The target is a DUF2470 domain-containing protein, and the sequence here may be just one domain of it. Its site is a patch of β-strands and adjoining loops, which a 93-residue minibinder approaches.

Target: MSGHRPDPGGPAIRSRNSRTSIPTTAEASAWAEVLVRRRLLHATVLAPSGQWLVQTSSQAPVRVLDGPADMVDLAADIQHHTRTTRTRTR

Starting binder: SYYIPLISVRELRRRLKRAAEKLASGKSLSKREIKDLEKVLHYLYFMLSTKPKEIKENGWGKEEIISNLRKIKKRMSKNSKIKSLVEDVLQKL

Co-folded model of the target and the binder:
């Protein structure tokens, strides 16, 4: 499992075929962990109610995400933004 | 999803106390006030989870928080969302 790429969050994206299904809490938590580790989010907290409380920077408002799908959508948005700003070269 | 505006710990404390006192006096909260209370409880949970020292540094003691949460839980027992949020915050203390 961790033999060649210990990046548990990145390759765990459920495929496009599961867009109509809700991602699991485990999938969303894996993404939340990756985003914080990569410093793309400042903090994430999963409340027992199943909501994520996320803050993009220490000065940002706290965003309440109602479920795993919202967390995965946020991760996808951040990843897309990161690629368009980081990987552009001339 | 929705956003909770940044507010100071002092203002968070005031909002929690105000909601608890209104409920303790026998008054009901409007739908807007209930939504505001949900935001207050979420933000308190977040602060206790990520920045508990900031709560302590502002002199906001656990006993006051517990007292206000109990007033809210007592009067909001039929609101499952508020009840669950109150229980979540109590576990973080």
């Amino acid at each position: 499992m961790s033999g060649h790429r210990p990046d548990p969050g990145g390759p765990a994206i459920r495929s496009r075929n599961s867009r109509t299904s809700i991602p699991t809490t485990a999938e969303a938590s894996a993404w939340a962990e990756v985003l914080v580790r990569r410093r793309l989010l400042h903090a994430t907290v999963l409340a027992p109610s199943g909501q994520w409380l996320v803050q993009t920077s220490s000065q940002a408002p706290v965003r309440v995400l109602d479920g795993p799908a919202d967390m995965v959508d946020l991760a996808a948005d951040i990843q897309h933004h990161t690629r368009t700003t980081r990987t552009r070269t001339r | 999803s929705y956003y909770i505006p940044l507010i100071s710990v002092r203002e968070l404390r005031r909002r929690l106390k105000r909601a608890a006192e209104k409920l303790a006096s026998g008054k009901s909260l409007s739908k807007r006030e209930i939504k505001d209370l949900e935001k207050v409880l979420h933000y308190l949970y977040f602060m206790l989870s990520t920045k508990p020292k900031e709560i302590k540094e502002n002199g906001w003691g656990k006993e006051e928080i517990i007292s206000n949460l109990r007033k809210i839980k007592k009067r909001m027992s039929k609101n499952s969302k508020i009840k669950s949020l109150v229980e979540d915050v109590l576990q973080k203390l």

Nothing has been assayed: all structures and effects on binding are model predictions.

At the start, the binder's first strand pairs with the target's backbone at V62 and V64. Its second helix lies across the target's A43, V45, L53 and V62, among others. Each round mutates the template, the best binder so far, and is judged against it.

## Round 1: K51Y

K51Y ranks worse. The binder's K51, in a loop, only grazes the target's Q55 and S58, whereas tyrosine hydrogen-bonds to the target's H42 and Q55. Binder Y3 meanwhile loses contact with target P61, so the new bonds may come at a cost elsewhere.

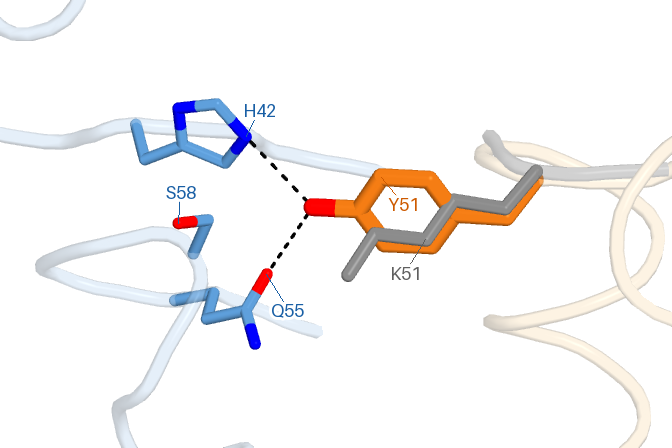
K51Y near target H42, Q55 and S58, with the old side chain gray, the new one orange and target residues blue. In every panel, a dashed line is a polar contact in that particular model; the text follows the consensus of the predictions, so the two can differ.

## Round 2: F46V

With F46V, the binder is far less likely to bind, by the model. Its F46, on the second helix, nestles among target A43, V45, L53, Q55 and V62. With valine, the binder cannot be placed reliably; the small side chain probably leaves this mostly hydrophobic patch unfilled.

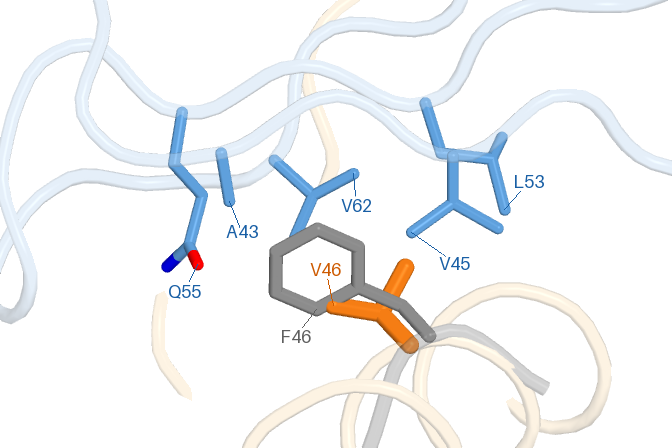
F46V with target A43, V45, L53, Q55 and V62.

## Round 3: Y2S and Y45H

Together, Y2S and Y45H rank far lower. Binder Y2 pairs with and rests against target V64, while binder Y45 covers target V45, A47 and P48. The variant has no dependable binding pose. Both substitutions shed nonpolar surface, and either could be responsible.

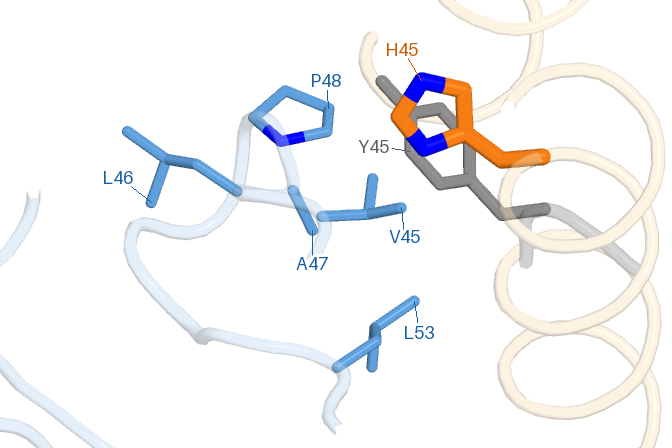
Y45H with target V45, L46, A47, P48 and L53.

## Round 4: F46I

F46I ranks far worse. The phenylalanine's contacts around target V45, L53 and V62 again give way to an uncertain placement. Isoleucine is strongly hydrophobic, so the patch seems to need the reach and flat face of a ring as well.

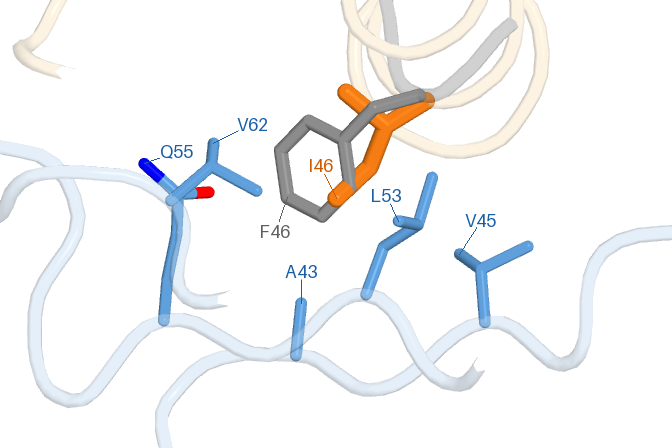
F46I with target A43, V45, L53, Q55 and V62.

## Round 5: K53E

K53E makes the binder far more likely to bind, by the model, and becomes the template. Neither lysine nor glutamate at this third-helix position keeps steady contact with the target, though binder Y45 now reaches target L53. Reversing a charge on this lysine-rich binder might steady its fold, but the contacts do not explain so large a gain.

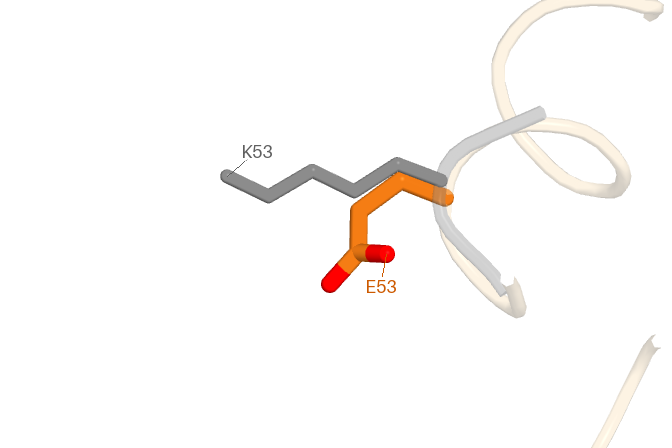
K53E, with no target residue close enough to draw.

## Round 6: Y3N and F46Y

The pair Y3N and F46Y ranks far lower. Binder Y3 lies against target P61 and R63, which asparagine only brushes. Tyrosine at binder position 46 keeps the phenylalanine's contacts and adds a hydrogen bond to target Q55. Binder L6, H42 and Y45 lose touch with target A60, V64 and L53, respectively. The interface appears to loosen, though neither mutation can be singled out.

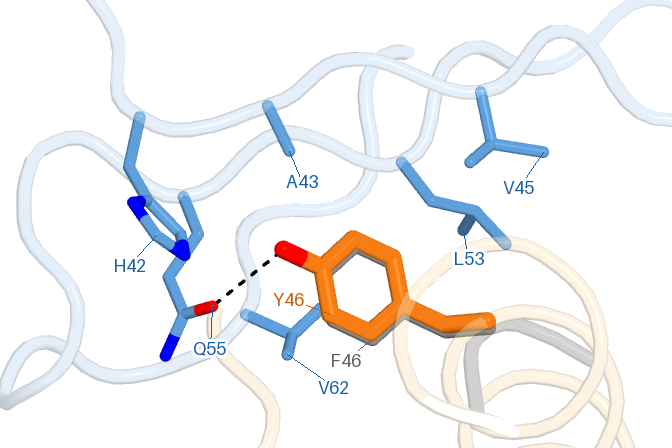
F46Y with target H42, A43, V45, L53, Q55 and V62.

## Round 7: S80K

S80K ranks about the same, so the template stays. This position in the binder's fifth helix has no lasting target contact before or after, which fits the neutral outcome.

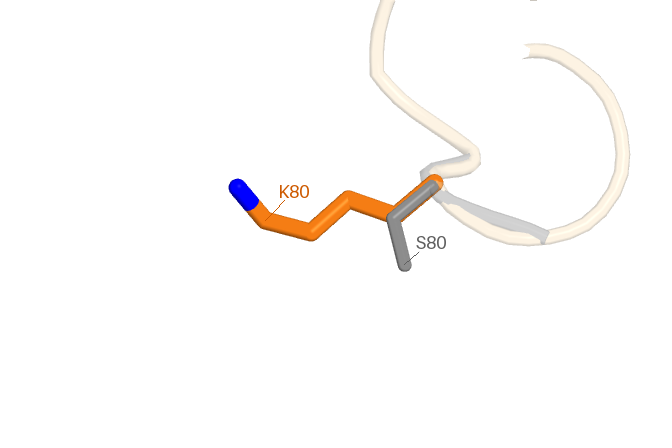
S80K, with no target residue near enough to show.

## Round 8: N68E

With N68E, the design ranks worse. Neither side chain engages the target from the binder's fourth helix, so the contacts offer no explanation. Adding negative charge is evidently no general recipe.

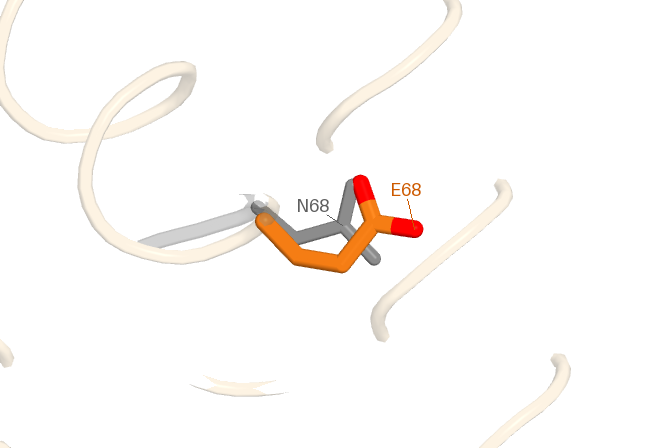
N68E, with no target residue within drawing range.

## Round 9: Y3Q and Y45N

Y3Q with Y45N is far less likely to bind, by the model. Binder Y3 had covered target P61 and R63, and binder Y45 the target's V45, A47, P48 and L53. With amides replacing both rings, no trustworthy pose emerges, plausibly because too little nonpolar surface is buried.

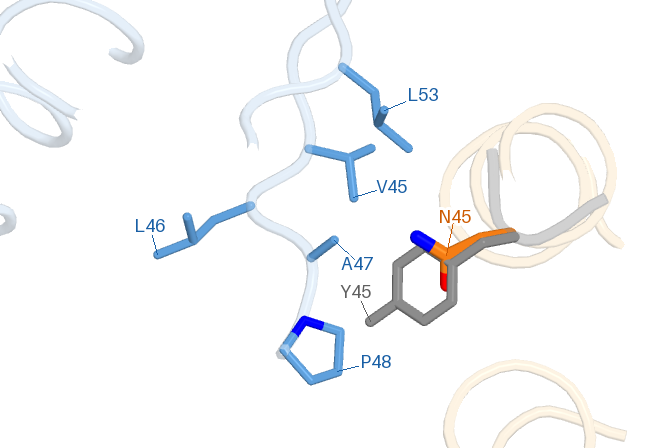
Y45N with target V45, L46, A47, P48 and L53.

## Round 10: L6Y and D88I

Combining L6Y and D88I ranks lower. In the loop after the binder's strand, L6 touches target Q59 and A60; tyrosine keeps only Q59. In the fifth helix, isoleucine retains D88's contact with target P48 but cannot hydrogen-bond to target S49. Binder T50 gains contact with target A43, and binder K51 bonds to target Q55 and the S58 backbone, apparently without making up the loss.

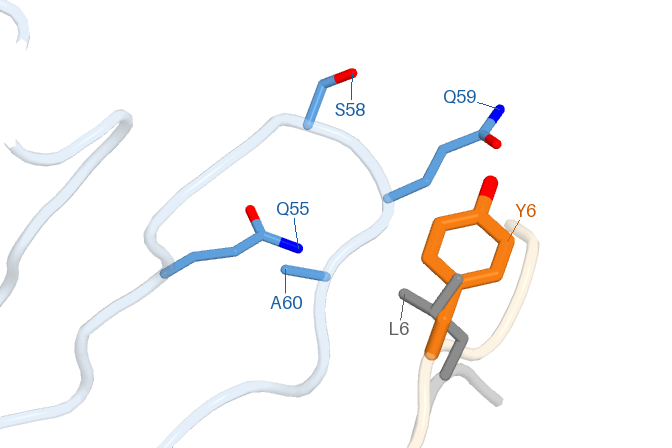
L6Y with target Q55, S58, Q59 and A60.

## Round 11: L6P and F46Y

L6P plus F46Y ranks worse. Proline moves the binder loop's contact from target Q59 and A60 to P61. Binder Y46 again fills the patch and bonds to target Q55. Burying its hydroxyl may cost more than that bond returns, but F46Y is not tested alone.

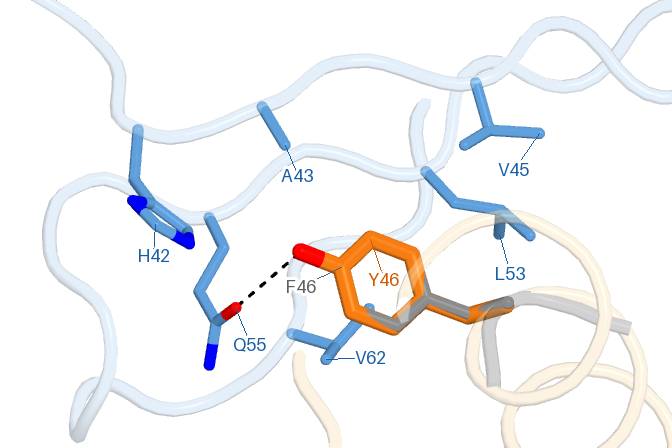
F46Y among target H42, A43, V45, L53, Q55 and V62.

## Round 12: L6P and H42Y

L6P with H42Y ranks higher, and both mutations join the template. Proline again trades target Q59 and A60 for P61, and may stiffen the binder's loop. On the second helix, binder H42 touched target L53 and V64; the larger tyrosine also reaches target Q51. Binder Y3 gains a hydrogen bond to target R63, while binder Y45 loses target L53. The credit belongs to the pair.

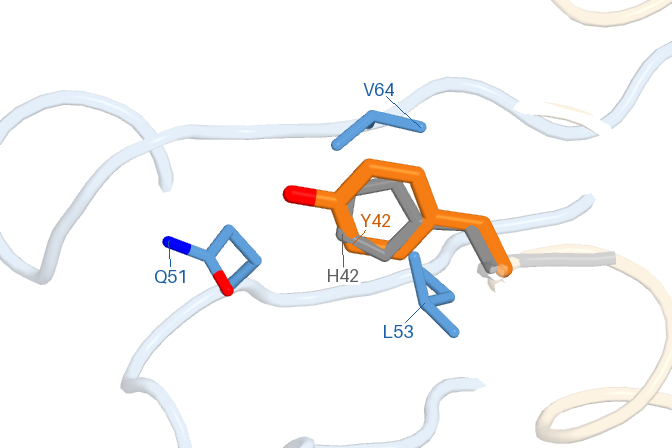
H42Y with target Q51, L53 and V64.

## Round 13: P5E and Y45G

The design carrying P5E and Y45G ranks far worse. Glutamate in the binder's loop meets target P61, which P5 only skimmed. Glycine abandons binder Y45's hold on target V45, A47 and P48, and may also weaken the helix. Binder Y42 gains target A47, but hydrogen bonds from binder Y3 to target R63 and binder D88 to the target's S49 backbone disappear. The missing ring is a likely, though unisolated, cause.

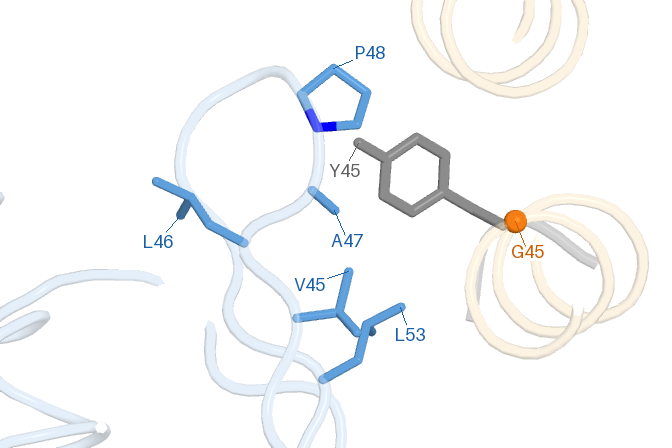
Y45G with target V45, L46, A47, P48 and L53.

## Round 14: I4F

I4F ranks far lower. Binder I4 pairs with the backbone of target V62 and leans on target V64. Phenylalanine keeps both and adds side-chain contact with V62, so lost contacts are not the explanation. Isoleucine's compact, β-branched shape may suit the strand better.

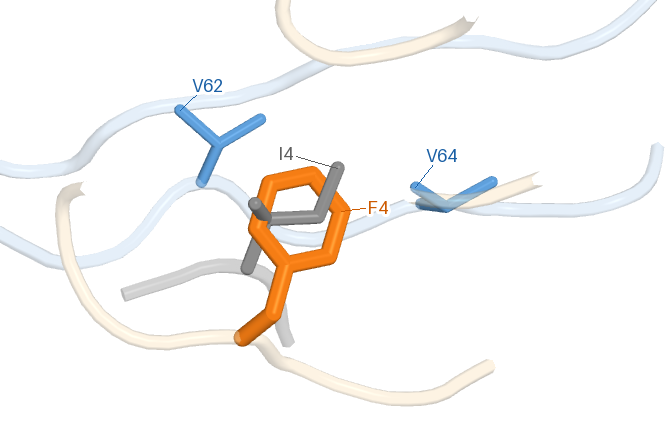
I4F with target V62 and V64.

## Round 15: Y43K

By the model, Y43K is less likely to bind. Binder Y43, on the second helix, rests against target V62, which lysine hardly reaches. A flexible, charged side chain is probably a poor cover for valine.

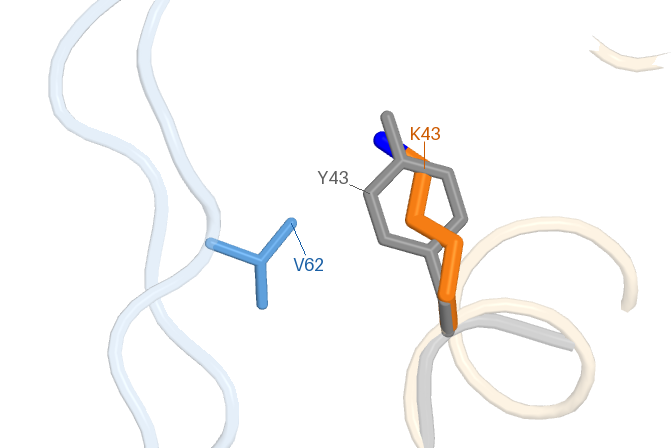
Y43K with target V62.

## Round 16: Y2L and F46K

Y2L and F46K together rank far worse. The template's rings at these positions sit on target V64 and the patch around target V45 and L53, and without them the binder has no convincing placement. Putting a charge into that patch is probably costly, though Y2L may contribute.

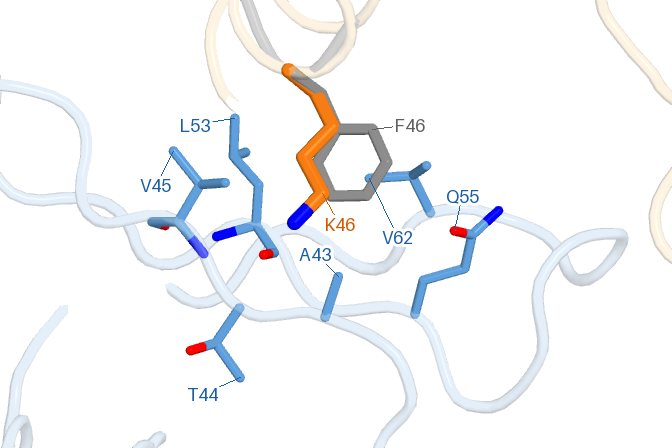
F46K, laid onto the earlier design's pose, with target A43, T44, V45, L53, Q55 and V62.

## Round 17: Y42L

Y42L ranks about level with the template and is not carried forward. Leucine keeps binder Y42's contact with target L53 but gives up Q51 and V64. Binder K81 gains a hydrogen bond to target Q51, while those from binder Y3 to target R63 and binder D88 to the target's S49 backbone are lost. A ring seems optional here.

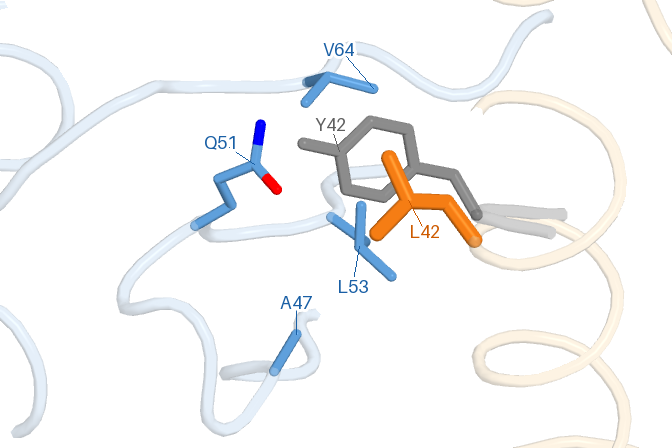
Y42L with target A47, Q51, L53 and V64.

## Round 18: Y3F and I4M

With Y3F and I4M, the binder ranks far lower. Phenylalanine still lies against target P61 and R63 but lacks the hydroxyl to bond with R63. Methionine keeps binder I4's contacts and adds packing against target V62, while binder D88 loses its bond to the target's S49 backbone. The lost bonds or the lost β-branching could be responsible.

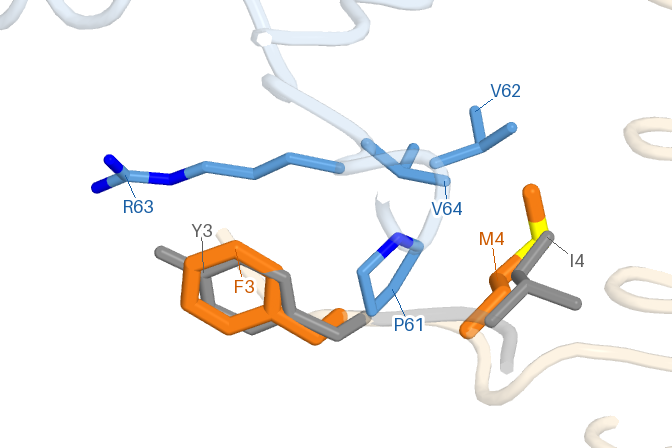
Y3F and I4M with target P61, V62, R63 and V64.

## The final design

The best design is the template from round 12, carrying L6P, H42Y and K53E. It ranks far better than the start, with a confidently predicted interface.

Final binder: SYYIPPISVRELRRRLKRAAEKLASGKSLSKREIKDLEKVLYYLYFMLSTKPEEIKENGWGKEEIISNLRKIKKRMSKNSKIKSLVEDVLQKL

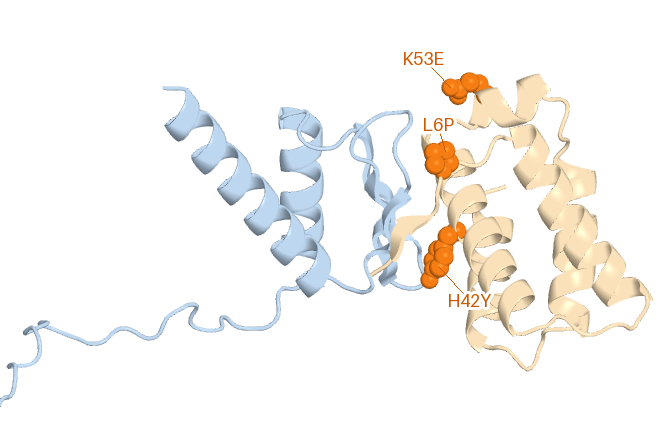
The final complex, with the target pale blue, the binder pale orange and side chains that differ from the start as orange spheres.

## What this target wants

The predictions favor a binder strand paired with target V62 and V64, beside a helix that covers the nonpolar patch with rings. On that helix, keep F46 over target A43, V45, L53 and V62, and Y43 against target V62. Keep binder Y45 over target A47 and P48 too, though it is only changed in pairs. Binder position 42 accepts tyrosine or leucine against target L53.

On the binder's strand, the predictions favor isoleucine at 4 and, on paired evidence, tyrosines at 2 and 3. They also favor binder P6 together with Y42, and E53 outside the interface. Binder D88 offers a polar partner for target S49, though its contribution is not isolated.

Avoid aliphatic or charged replacements for binder F46, lysine at 43 and a bulky ring at 4. An extra contact or hydrogen bond is not enough by itself, since several variants gain one and still rank lower.